# Reading an antibody interface on a LuxR-type helix-turn-helix domain, one mutant at a time

The target is a HTH luxR-type domain-containing protein from Hyphomicrobiales; domains of this family typically bind DNA. The binder is an antibody Fv, made of a VH and a VL chain. Structures and binding effects in this document are all computational inferences, not observations.

Target sequence: MSCAEGCAMNHADRPSRIPLTRTELKCLRYVAQGWSDDEIGRSLILSRQEVESVLTNTINKLGTPNRSAAVAKADRLGLFSESLSGNPYPEATDHKKWS

Starting design, VH and VL: VH: QVQLVQSGAEVKKPGSSVKVSCKASGGNFSDYFMIWVRQAPGQGLEWMGRINGLILMTNYAQKFQGRVTITADKSTTTAYMELSSLRSEDTAVYYCARGDLDDPDKGIEDWGQGTLVTVSS VL: DIQMTQSPSTLSASVGDRVTITCRASQSISDYLAWYQQKPGKAPKLLIYKASNLQSGVPSRFSGSGSGTEFTLTISSLQPDDFATYYCQQFYDPRWTFGQGTKLEIK

Predicted starting complex, target first:
């Protein structure tokens, strides 16, 4: 199946056409690692309902029917290898500038 | 550069409502919480609530549940705090602030300038 | 909501003194605690995040420690710029709370 002309998918499926926020990607990554919604919420200081809503958003943005499919598609699109967690620049180091 | 600019001071009568705005510039609104904190004259900081910028869900302090409503408009990157049934004890400076949604460890670096709301009969 | 109790409420000290402010949580909050400094007429300024991490640009005379239910903020050698009110704040729960504050006054 091909995308309609309003969807740049006619060309190549580009990662920028499925723009996950830093939080969405981080939550999906935790799902891929087997974390429960409670564990994710503890890590990000989000309520369980917030985690569920973020992941529902993520699944819908990826156009997949469930979390397992979303993880598989994100992996296939290389989204996990591109991620810069929300951590390395603001807190860790700035980063190469001082090393 | 993050900048949080709040609406101007207000004088209100008991029983009325006030709505304070906070426009955020810098960064992607969906990456942040918008937070409301107040401080009565000579008193400490009171956390009122927050709104999740990604999914627009809120969490409110128990003290303000039922009287406070926090909303946001992603297209204008503006958060709003409305406090109803005002009493003289609600006289305070109201601050907005912003925290990283994906990095809860960082604390709250970015604060608005504060909005004085005076409630007098 | 998780209650945060600071002590003392007011502290008088002289320049050069070592001062310690204590914050206690009504339940364990692990190390999810921040410290803020506030001067009159100004918004609070973040000093310490995650109990012990010094925020960029904050002088090294400030330090934080603790986990669980008890936390301290220490100023090793008090300077004139440090006379202010200090607040702890827990972020263990999405419903954040502040301590009532500690006013540090010049003796």
């Amino acid at each position: 199946m091909s995308c309609a002309e309003g969807c740049a998918m006619n060309h190549a499926d580009r990662p920028s056409r499925i723009p996950l926020t830093r939080t969405e990607l981080k939550c999906l990554r935790y799902v891929a690692q087997g974390w429960s919604d409670d564990e994710i919420g503890r890590s990000l200081i989000l309520s369980r309902q917030e985690v569920e809503s973020v992941l529902t958003n993520t699944i819908n943005k990826l156009g997949t029917p469930n979390r397992s499919a979303a993880v598989a598609k994100a992996d296939r699109l290389g989204l996990f290898s591109e991620s810069l967690s929300g951590n390395p620049y603001p807190e860790a180091t700035d980063h190469k500038k001082w090393s | 550069q993050v900048q949080l600019v709040q609406s101007g001071a207000e004088v209100k009568k008991p029983g009325s409502s006030v709505k304070v705005s906070c426009k955020a510039s810098g960064g992607n609104f969906s990456d942040y919480f918008m937070i409301w904190v107040r401080q009565a004259p000579g008193q400490g900081l009171e956390w009122m609530g927050r709104i999740n910028g990604l999914i627009l869900m809120t969490n409110y302090a128990q003290k303000f549940q039922g009287r406070v409503t926090i909303t946001a408009d992603k297209s204008t990157t503006t958060a709003y705090m409305e406090l109803s049934s005002l009493r003289s004890e609600d006289t305070a400076v109201y601050y907005c602030a912003r925290g990283d949604l994906d990095d809860p460890d960082k604390g709250i670096e970015d604060w608005g300038q504060g909005t004085l709301v005076t409630v007098s009969s | 909501d998780i209650q945060m109790t600071q002590s003392p409420s007011t502290l008088s000290a002289s320049v050069g003194d070592r001062v310690t402010i204590t914050c206690r949580a009504s339940q364990s909050i692990s190390d999810y605690l921040a410290w803020y400094q506030q001067k009159p007429g100004k918004a609070p300024k973040l000093l310490i995040y995650k109990a012990s991490n010094l925020q960029s640009g904050v002088p090294s005379r400030f330090s934080g420690s603790g986990s669980g239910t008890e936390f301290t903020l220490t100023i090793s050698s008090l300077q004139p710029d440090d006379f202010a009110t200090y607040y702890c704040q827990q972020f263990y729960d999405p419903r954040w709370t502040f301590g009532q504050g500690t006013k540090l006054e010049i003796k």

Residue numbers simply count along each chain as shown.

The starting design sits on a mostly helical face of the target, and VH does most of the work. At one edge, VH Asp31 and Asp102 form salt bridges with target Arg22, and the backbone of Asp102 also hydrogen-bonds to target Lys26. In the middle, VH Leu54 rests against target Thr21, Thr23, Glu24 and Val54, with VH Leu101 also on Thr23. Next to it, VH Ile55 and Met57 lie along the helix carrying target Gln49, Glu50, Ser53 and Val54. VH Arg50 forms a salt bridge with target Glu50, and its side chain hydrogen-bonds to the backbone of target Ile45. VH Asn52 hydrogen-bonds to Glu50 too.

Target Ile45 and Leu46 form a greasy patch met by VH Phe33 and Pro104 and by VL Tyr32 and Pro94. VL Tyr92 covers target Arg42. One awkward spot is VH Asp103, which lies near target Glu91, a residue of the same charge.

Each mutant below is compared with the running best, which at first is this starting design.

## Mutant 1: asparagine in place of VH Asp100

Asp100 is in CDR-H3 and only grazes target Arg22. The mutation keeps the size almost unchanged but removes the negative charge.

The modelled interaction stays about as strong, and the running best is kept. Asn100 now hydrogen-bonds to Arg22. That polar contact probably makes up for the lost charge, with Asp31 and Asp102 still close by.

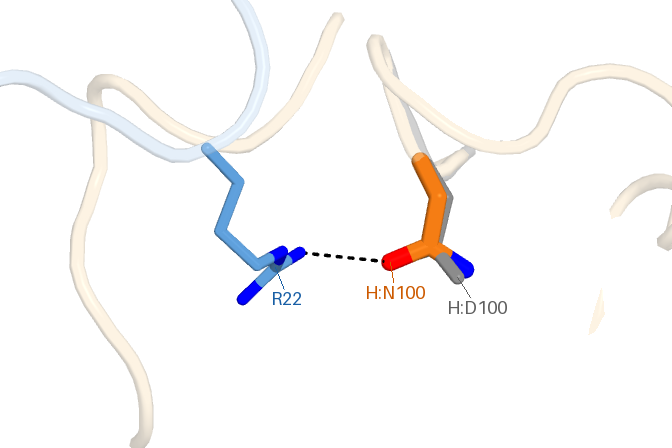
VH asparagine in place of Asp100 near target Arg22, with the old side chain in gray, the new one in orange and the target in blue. Throughout, dashed lines are the polar contacts of just the one model drawn; some don't hold up in repeat predictions, and the text doesn't count them.

## Mutant 2: leucine in place of VH Lys106

Lys106 is further along CDR-H3 and has no steady contact with the target. The mutation swaps a long, positively charged side chain for a greasy one.

There is no real change in the modelled interaction, so the running best stands. Leu106 finds no steady contact either, which probably explains why the swap matters so little.

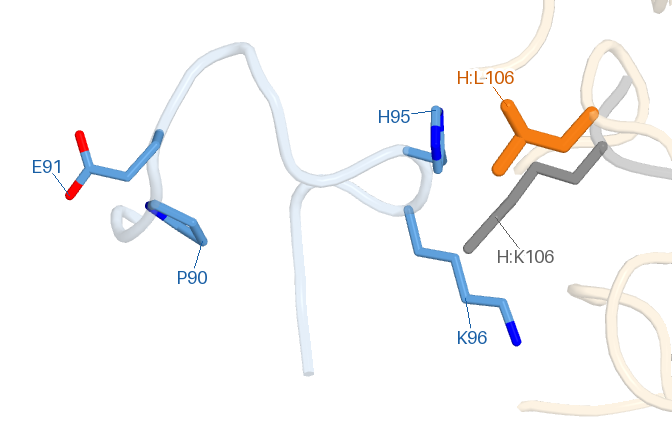
VH leucine in place of Lys106, drawn with target Pro90, Glu91, His95 and Lys96.

## Mutant 3: isoleucine in place of VH Leu54

Leu54, in CDR-H2, touches target Thr21, Thr23, Glu24 and Val54. Isoleucine has the same atoms and is just as greasy, but it branches closer to the backbone.

The modelled interaction gets far weaker, and Leu54 stays in the running best. The model gives no dependable placement for this mutant, so its contacts cannot be read. Since size and greasiness are matched, side-chain shape is the likely issue.

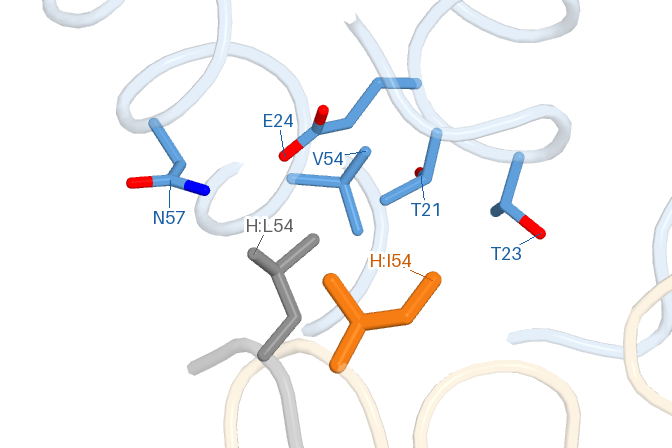
VH isoleucine in place of Leu54, with target Thr21, Thr23, Glu24, Val54 and Asn57.

## Mutant 4: tyrosine in place of VH Leu54

The same position is tested again, this time with a larger, aromatic side chain that carries a hydroxyl. The residue it replaces is still the leucine resting among Thr21, Thr23, Glu24 and Val54.

Again the modelled interaction becomes far weaker, and the mutation is not carried forward. No trustworthy pose comes out of the model. Tyrosine may simply be too bulky for the space leucine fills.

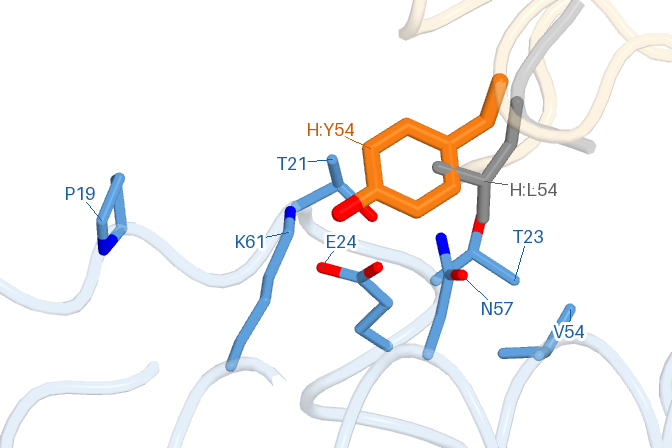
VH tyrosine in place of Leu54, laid onto the earlier design's pose, with target Pro19, Thr21, Thr23, Glu24, Val54, Asn57 and Lys61.

## Mutant 5: serine in place of VH Asp100, leucine in place of VH Pro104, histidine in place of VL Asp93

Three mutations arrive together. Asp100 grazes target Arg22, Pro104 sits against target Leu44 and Ile45, and VL Asp93, in CDR-L3, makes slight contact with Ile45.

A much weaker modelled interaction results, and none of the three is kept. With no reliable pose, the new contacts are unknown. Replacing rigid proline with flexible leucine may disturb the loop, but the trio cannot be separated, so no single mutation can be blamed.

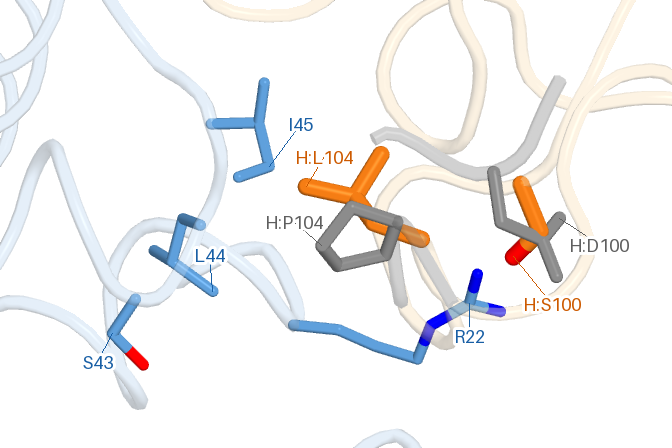
VH leucine in place of Pro104 and serine in place of Asp100, laid onto the earlier design's pose, with target Arg22, Ser43, Leu44 and Ile45.

## Mutant 6: leucine in place of VH Asp102

Asp102 touches target Arg22 and Thr23, forms a salt bridge with Arg22, and hydrogen-bonds to Lys26 through its backbone. Leucine is uncharged, greasy and larger.

Here the modelled interaction gets far weaker, and Asp102 remains. The mutant has no pose worth reading in detail. A likely reason is that a bulky, greasy side chain suits a place beside two positively charged residues poorly.

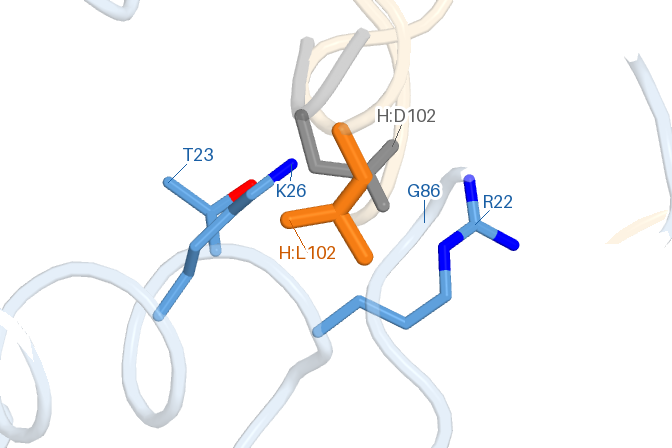
VH leucine in place of Asp102, laid onto the earlier design's pose, with target Arg22, Thr23, Lys26 and Gly86.

## Mutant 7: aspartate in place of VH Leu54, serine in place of VL Tyr92, asparagine in place of VL Pro94

Leu54 makes its usual contacts with Thr21, Thr23, Glu24 and Val54. VL Tyr92 lies on target Arg42 and hydrogen-bonds to it through its backbone, while VL Pro94 touches Ile45 and Leu46. All three mutations make the surface more polar.

The modelled interaction weakens greatly, and the running best is unchanged. The model cannot place this mutant with confidence. Aspartate would bring a negative charge close to target Glu24, a plausible problem, though the two VL mutations may contribute as well.

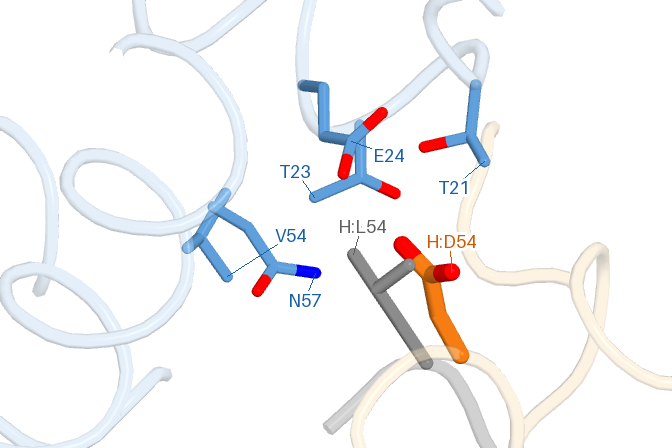
VH aspartate in place of Leu54, laid onto the earlier design's pose, with target Thr21, Thr23, Glu24, Val54 and Asn57.

## Mutant 8: leucine in place of VH Phe33, leucine in place of VH Met57, serine in place of VL Tyr32

Phe33 touches target Leu46, Met57 lies on Gln49 and Glu50, and VL Tyr32 rests on Ile45. Two aromatic side chains are removed at once.

The modelled interaction is about as strong as before, and the running best carries on without these mutations. Leu33 and Ser32 have no steady contact, while Leu57 keeps both of Met57's. VH Asn59 gains a hydrogen bond to Glu50, which may offset part of the loss.

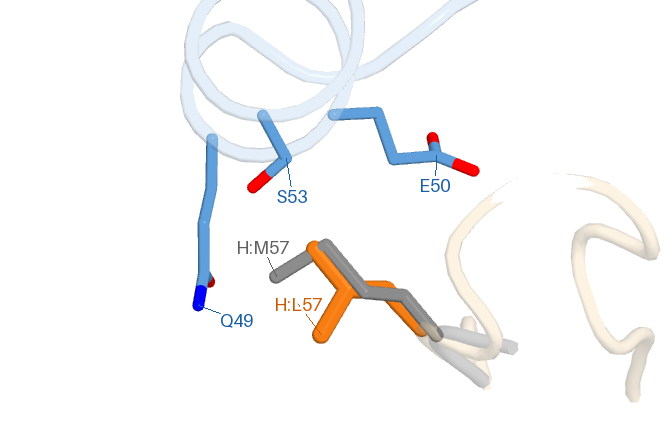
VH leucine in place of Met57, with target Gln49, Glu50 and Ser53.

## Mutant 9: valine in place of VH Ile55

Ile55 touches target Glu50, Ser53 and Val54. Valine has the same branched, greasy character but is one carbon shorter.

The modelled interaction gets plainly stronger, and Val55 joins the running best. It keeps Ser53 and Val54 but gives up the contact with Glu50, so the contacts alone do not explain the gain. A slightly smaller side chain may fit more comfortably here.

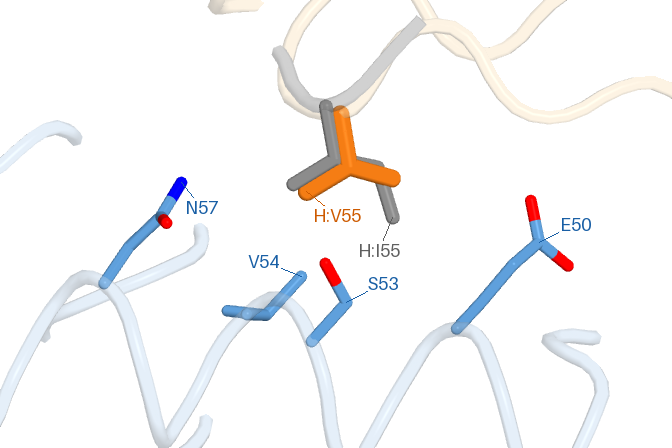
VH valine in place of Ile55, with target Glu50, Ser53, Val54 and Asn57.

## Mutant 10: valine in place of VH Arg50, arginine in place of VH Leu101, leucine in place of VL Phe91

Arg50 holds target Glu50 by a salt bridge and the backbone of Ile45 by a hydrogen bond. Leu101 touches Thr23, and VL Phe91 just reaches Ile45.

This mutant's modelled interaction is far weaker, and the running best keeps all three original residues. No dependable pose is available. Valine cannot pair with the charge of Glu50, which may matter, but the other two mutations are not ruled out.

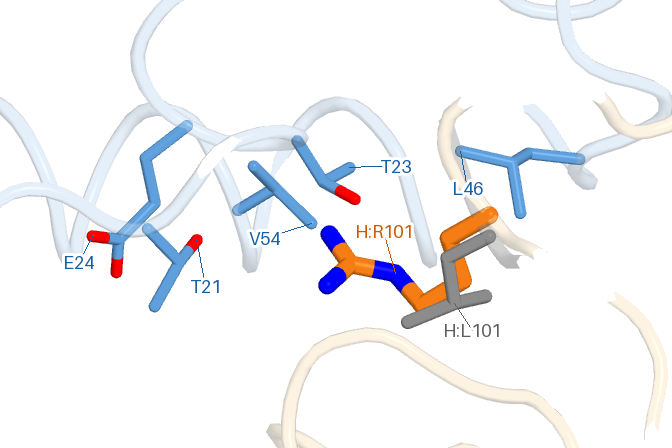
VH arginine in place of Leu101, laid onto the earlier design's pose, with target Thr21, Thr23, Glu24, Leu46 and Val54.

## Mutant 11: serine in place of VH Asn52

Asn52, in CDR-H2, hydrogen-bonds to target Glu50. Serine is also polar, but shorter.

The modelled interaction turns far weaker, so Asn52 stays. The pose is too uncertain to show what Ser52 does. Perhaps the shorter side chain fails to reach Glu50.

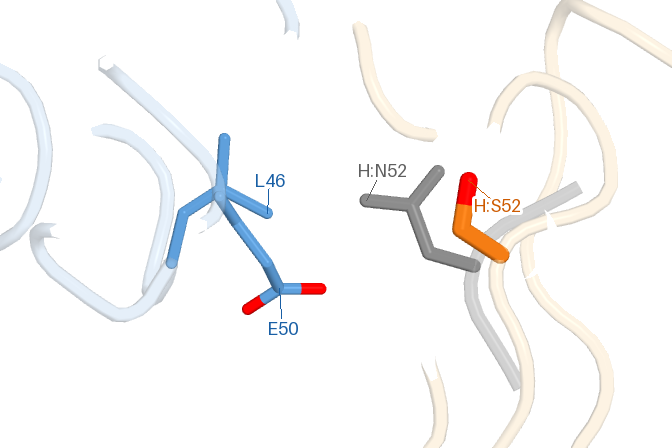
VH serine in place of Asn52, laid onto the earlier design's pose, with target Leu46 and Glu50.

## Mutant 12: valine in place of VL Tyr32

Tyr32, in CDR-L1, rests on target Ile45. Valine is greasy but much smaller, with no aromatic ring.

The modelled interaction gets far weaker, and Tyr32 is retained. Val32 makes only slight contact with Ile45, and the whole pose shifts: VH Asp31 loses Arg22, and VH Arg50 loses its hydrogen bond to the backbone of Ile45. Those wider losses are the likelier cause. Why valine brings them on is unclear, since serine here did no evident harm alongside two other mutations.

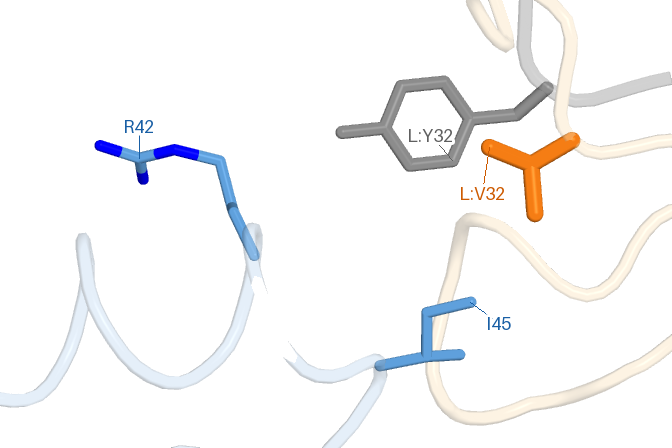
VL valine in place of Tyr32, with target Arg42 and Ile45.

## Mutant 13: glutamate in place of VH Asp103

In the running best, Asp103 has no steady contact with the target. Glutamate keeps the negative charge and adds one carbon of length.

The modelled interaction gets plainly stronger, and Glu103 joins Val55 in the running best. Glu103 itself still touches nothing steadily, but VL Phe91 now rests on Ile45. Any benefit is therefore probably indirect, and the contacts explain it only in part.

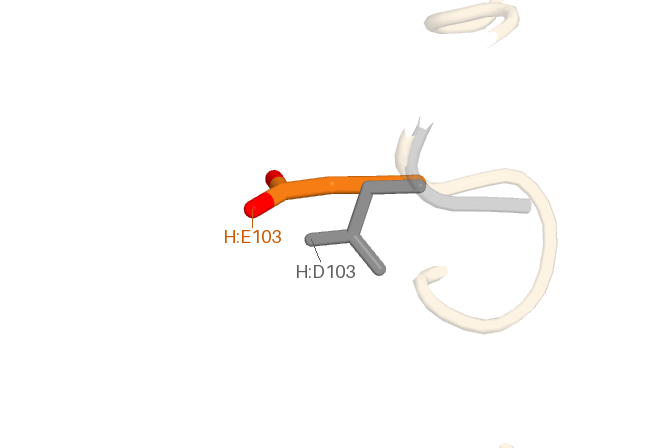
VH glutamate in place of Asp103, with no target residue close enough to be drawn.

## Mutant 14: tryptophan in place of VL Tyr92, threonine in place of VL Pro94, glutamine in place of VL Trp96

All three positions are in CDR-L3. Tyr92 covers target Arg42 and holds it with a backbone hydrogen bond, Pro94 touches Leu46, and Trp96 just reaches Ile45.

The modelled interaction gets plainly stronger again, and all three mutations are carried forward. Each new residue keeps its predecessor's contacts. VH Phe33 gains contact with Leu46, while VH Asp100 loses a salt bridge with Arg22. Tryptophan's larger aromatic surface may suit Arg42, but the credit belongs to the group.

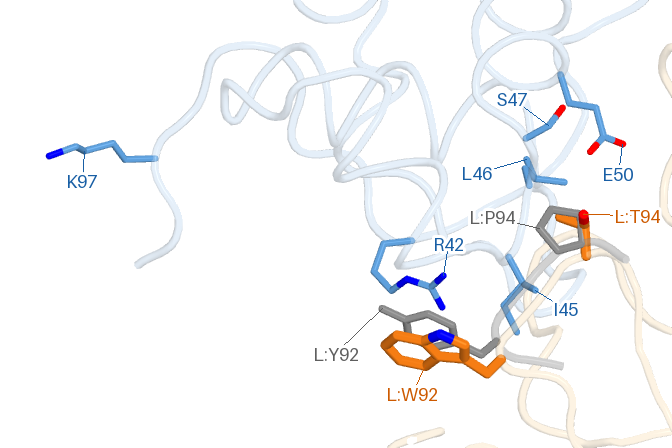
VL tryptophan in place of Tyr92 and threonine in place of Pro94, with target Arg42, Ile45, Leu46, Ser47, Glu50 and Lys97.

## Mutant 15: glutamine in place of VH Met57

Met57 lies on target Gln49 and Glu50. Glutamine is similar in length but polar.

The modelled interaction holds level, and Met57 stays. Gln57 keeps both contacts and adds hydrogen bonds to the backbone of Glu50 and to Ser53, while VL Thr94 now touches Ile45. The new polar contacts may only balance the loss of a greasy side chain.

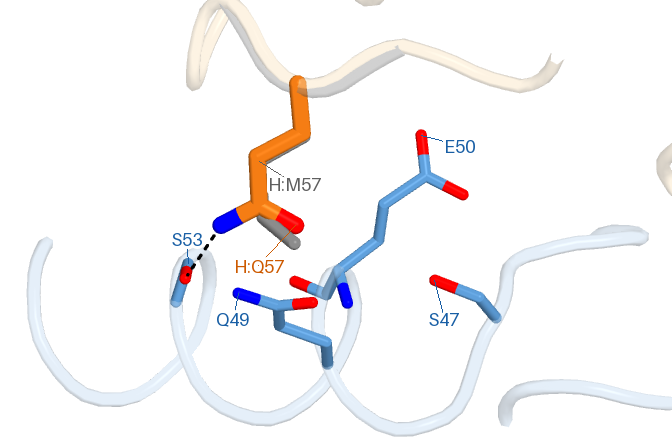
VH glutamine in place of Met57, with the old binder laid onto the new pose, and target Ser47, Gln49, Glu50 and Ser53.

## Mutant 16: asparagine in place of VH Ser30

Ser30, in CDR-H1, makes slight contact with target Thr21. Asparagine is polar too, and a little larger.

Little changes in the modelled interaction, and the running best is left alone. Asn30 meets Thr21 just as lightly, so the position probably lies too far out to matter much.

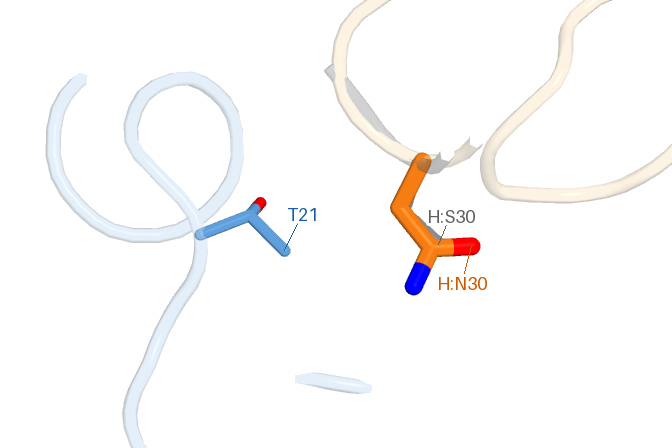
VH asparagine in place of Ser30, with target Thr21.

## Mutant 17: alanine in place of VH Asp102

Asp102 still has its salt bridge with Arg22, its contact with Thr23 and its backbone hydrogen bond to Lys26. Alanine removes the charge without adding bulk.

The modelled interaction is essentially unchanged, and Asp102 is kept. Ala102 still touches Arg22, and its backbone hydrogen-bonds to Thr23 and Lys26. VH Asp100 now forms a salt bridge with Arg22, which probably covers for the missing charge.

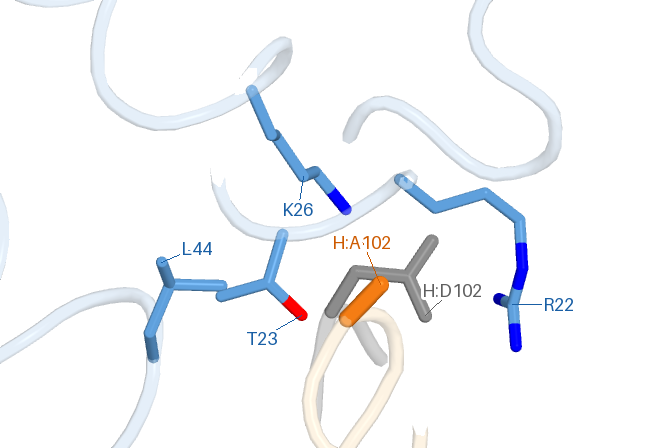
VH alanine in place of Asp102, with target Arg22, Thr23, Lys26 and Leu44.

## Mutant 18: serine in place of VH Arg50

Arg50 joins target Glu50 by a salt bridge and the backbone of Ile45 by a hydrogen bond. Serine is short and uncharged.

The modelled interaction gets far weaker, and Arg50 stays in place. Ser50 has no steady contact, and nearby VH Phe33 loses Leu46 while VH Asp102 loses Thr23. Serine is probably too short, and lacks the charge, to do arginine's job.

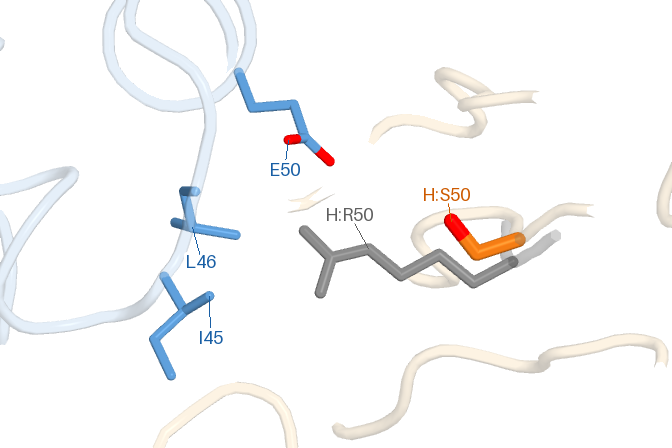
VH serine in place of Arg50, with target Ile45, Leu46 and Glu50.

## The overall best

The overall best is the running best after mutant 14. It carries VH Val55 and Glu103 with VL Trp92, Thr94 and Gln96, and its modelled interaction is far stronger than that of the starting design.

Final design, VH and VL: VH: QVQLVQSGAEVKKPGSSVKVSCKASGGNFSDYFMIWVRQAPGQGLEWMGRINGLVLMTNYAQKFQGRVTITADKSTTTAYMELSSLRSEDTAVYYCARGDLDEPDKGIEDWGQGTLVTVSS VL: DIQMTQSPSTLSASVGDRVTITCRASQSISDYLAWYQQKPGKAPKLLIYKASNLQSGVPSRFSGSGSGTEFTLTISSLQPDDFATYYCQQFWDTRQTFGQGTKLEIK

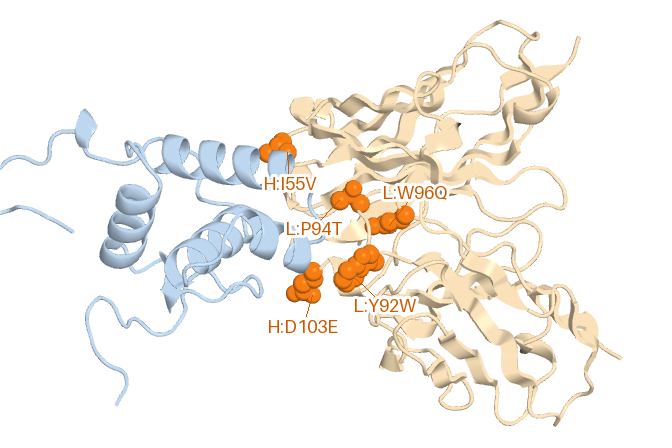
The whole final complex, with the target in pale blue, the binder in pale orange and the side chains that differ from the start as orange spheres.

## What this target wants from a binder

The predictions favor a binder built around CDR-H2. Arginine at VH 50 answers target Glu50 and the backbone of Ile45; serine there is far weaker, and valine fails in company. Asparagine at VH 52 also serves Glu50, and the shorter serine does not replace it. At VH 54 the predictions favor leucine specifically: isoleucine and tyrosine each fail alone, and aspartate fails within a trio. A compact, greasy valine is preferred at VH 55, while VH 57 accepts methionine or glutamine, and leucine in a group.

Near target Arg22 and Lys26, the predictions favor negative charge from VH CDR-H1 and CDR-H3, with some sharing between positions. VH 102 can be aspartate or alanine, but bulky leucine is best avoided.

Around target Ile45 and Leu46, greasy and aromatic side chains dominate. Tyrosine is the safer choice at VL 32, although the serine result leaves some doubt. Proline at VH 104 is worth keeping, on weaker evidence, because leucine was tried only in a group. Over target Arg42, a large aromatic at VL 92 looks favorable, with tryptophan's own share unproven. Finally, the gain from glutamate at VH 103 is a reminder that a residue without steady target contact can still shift a prediction.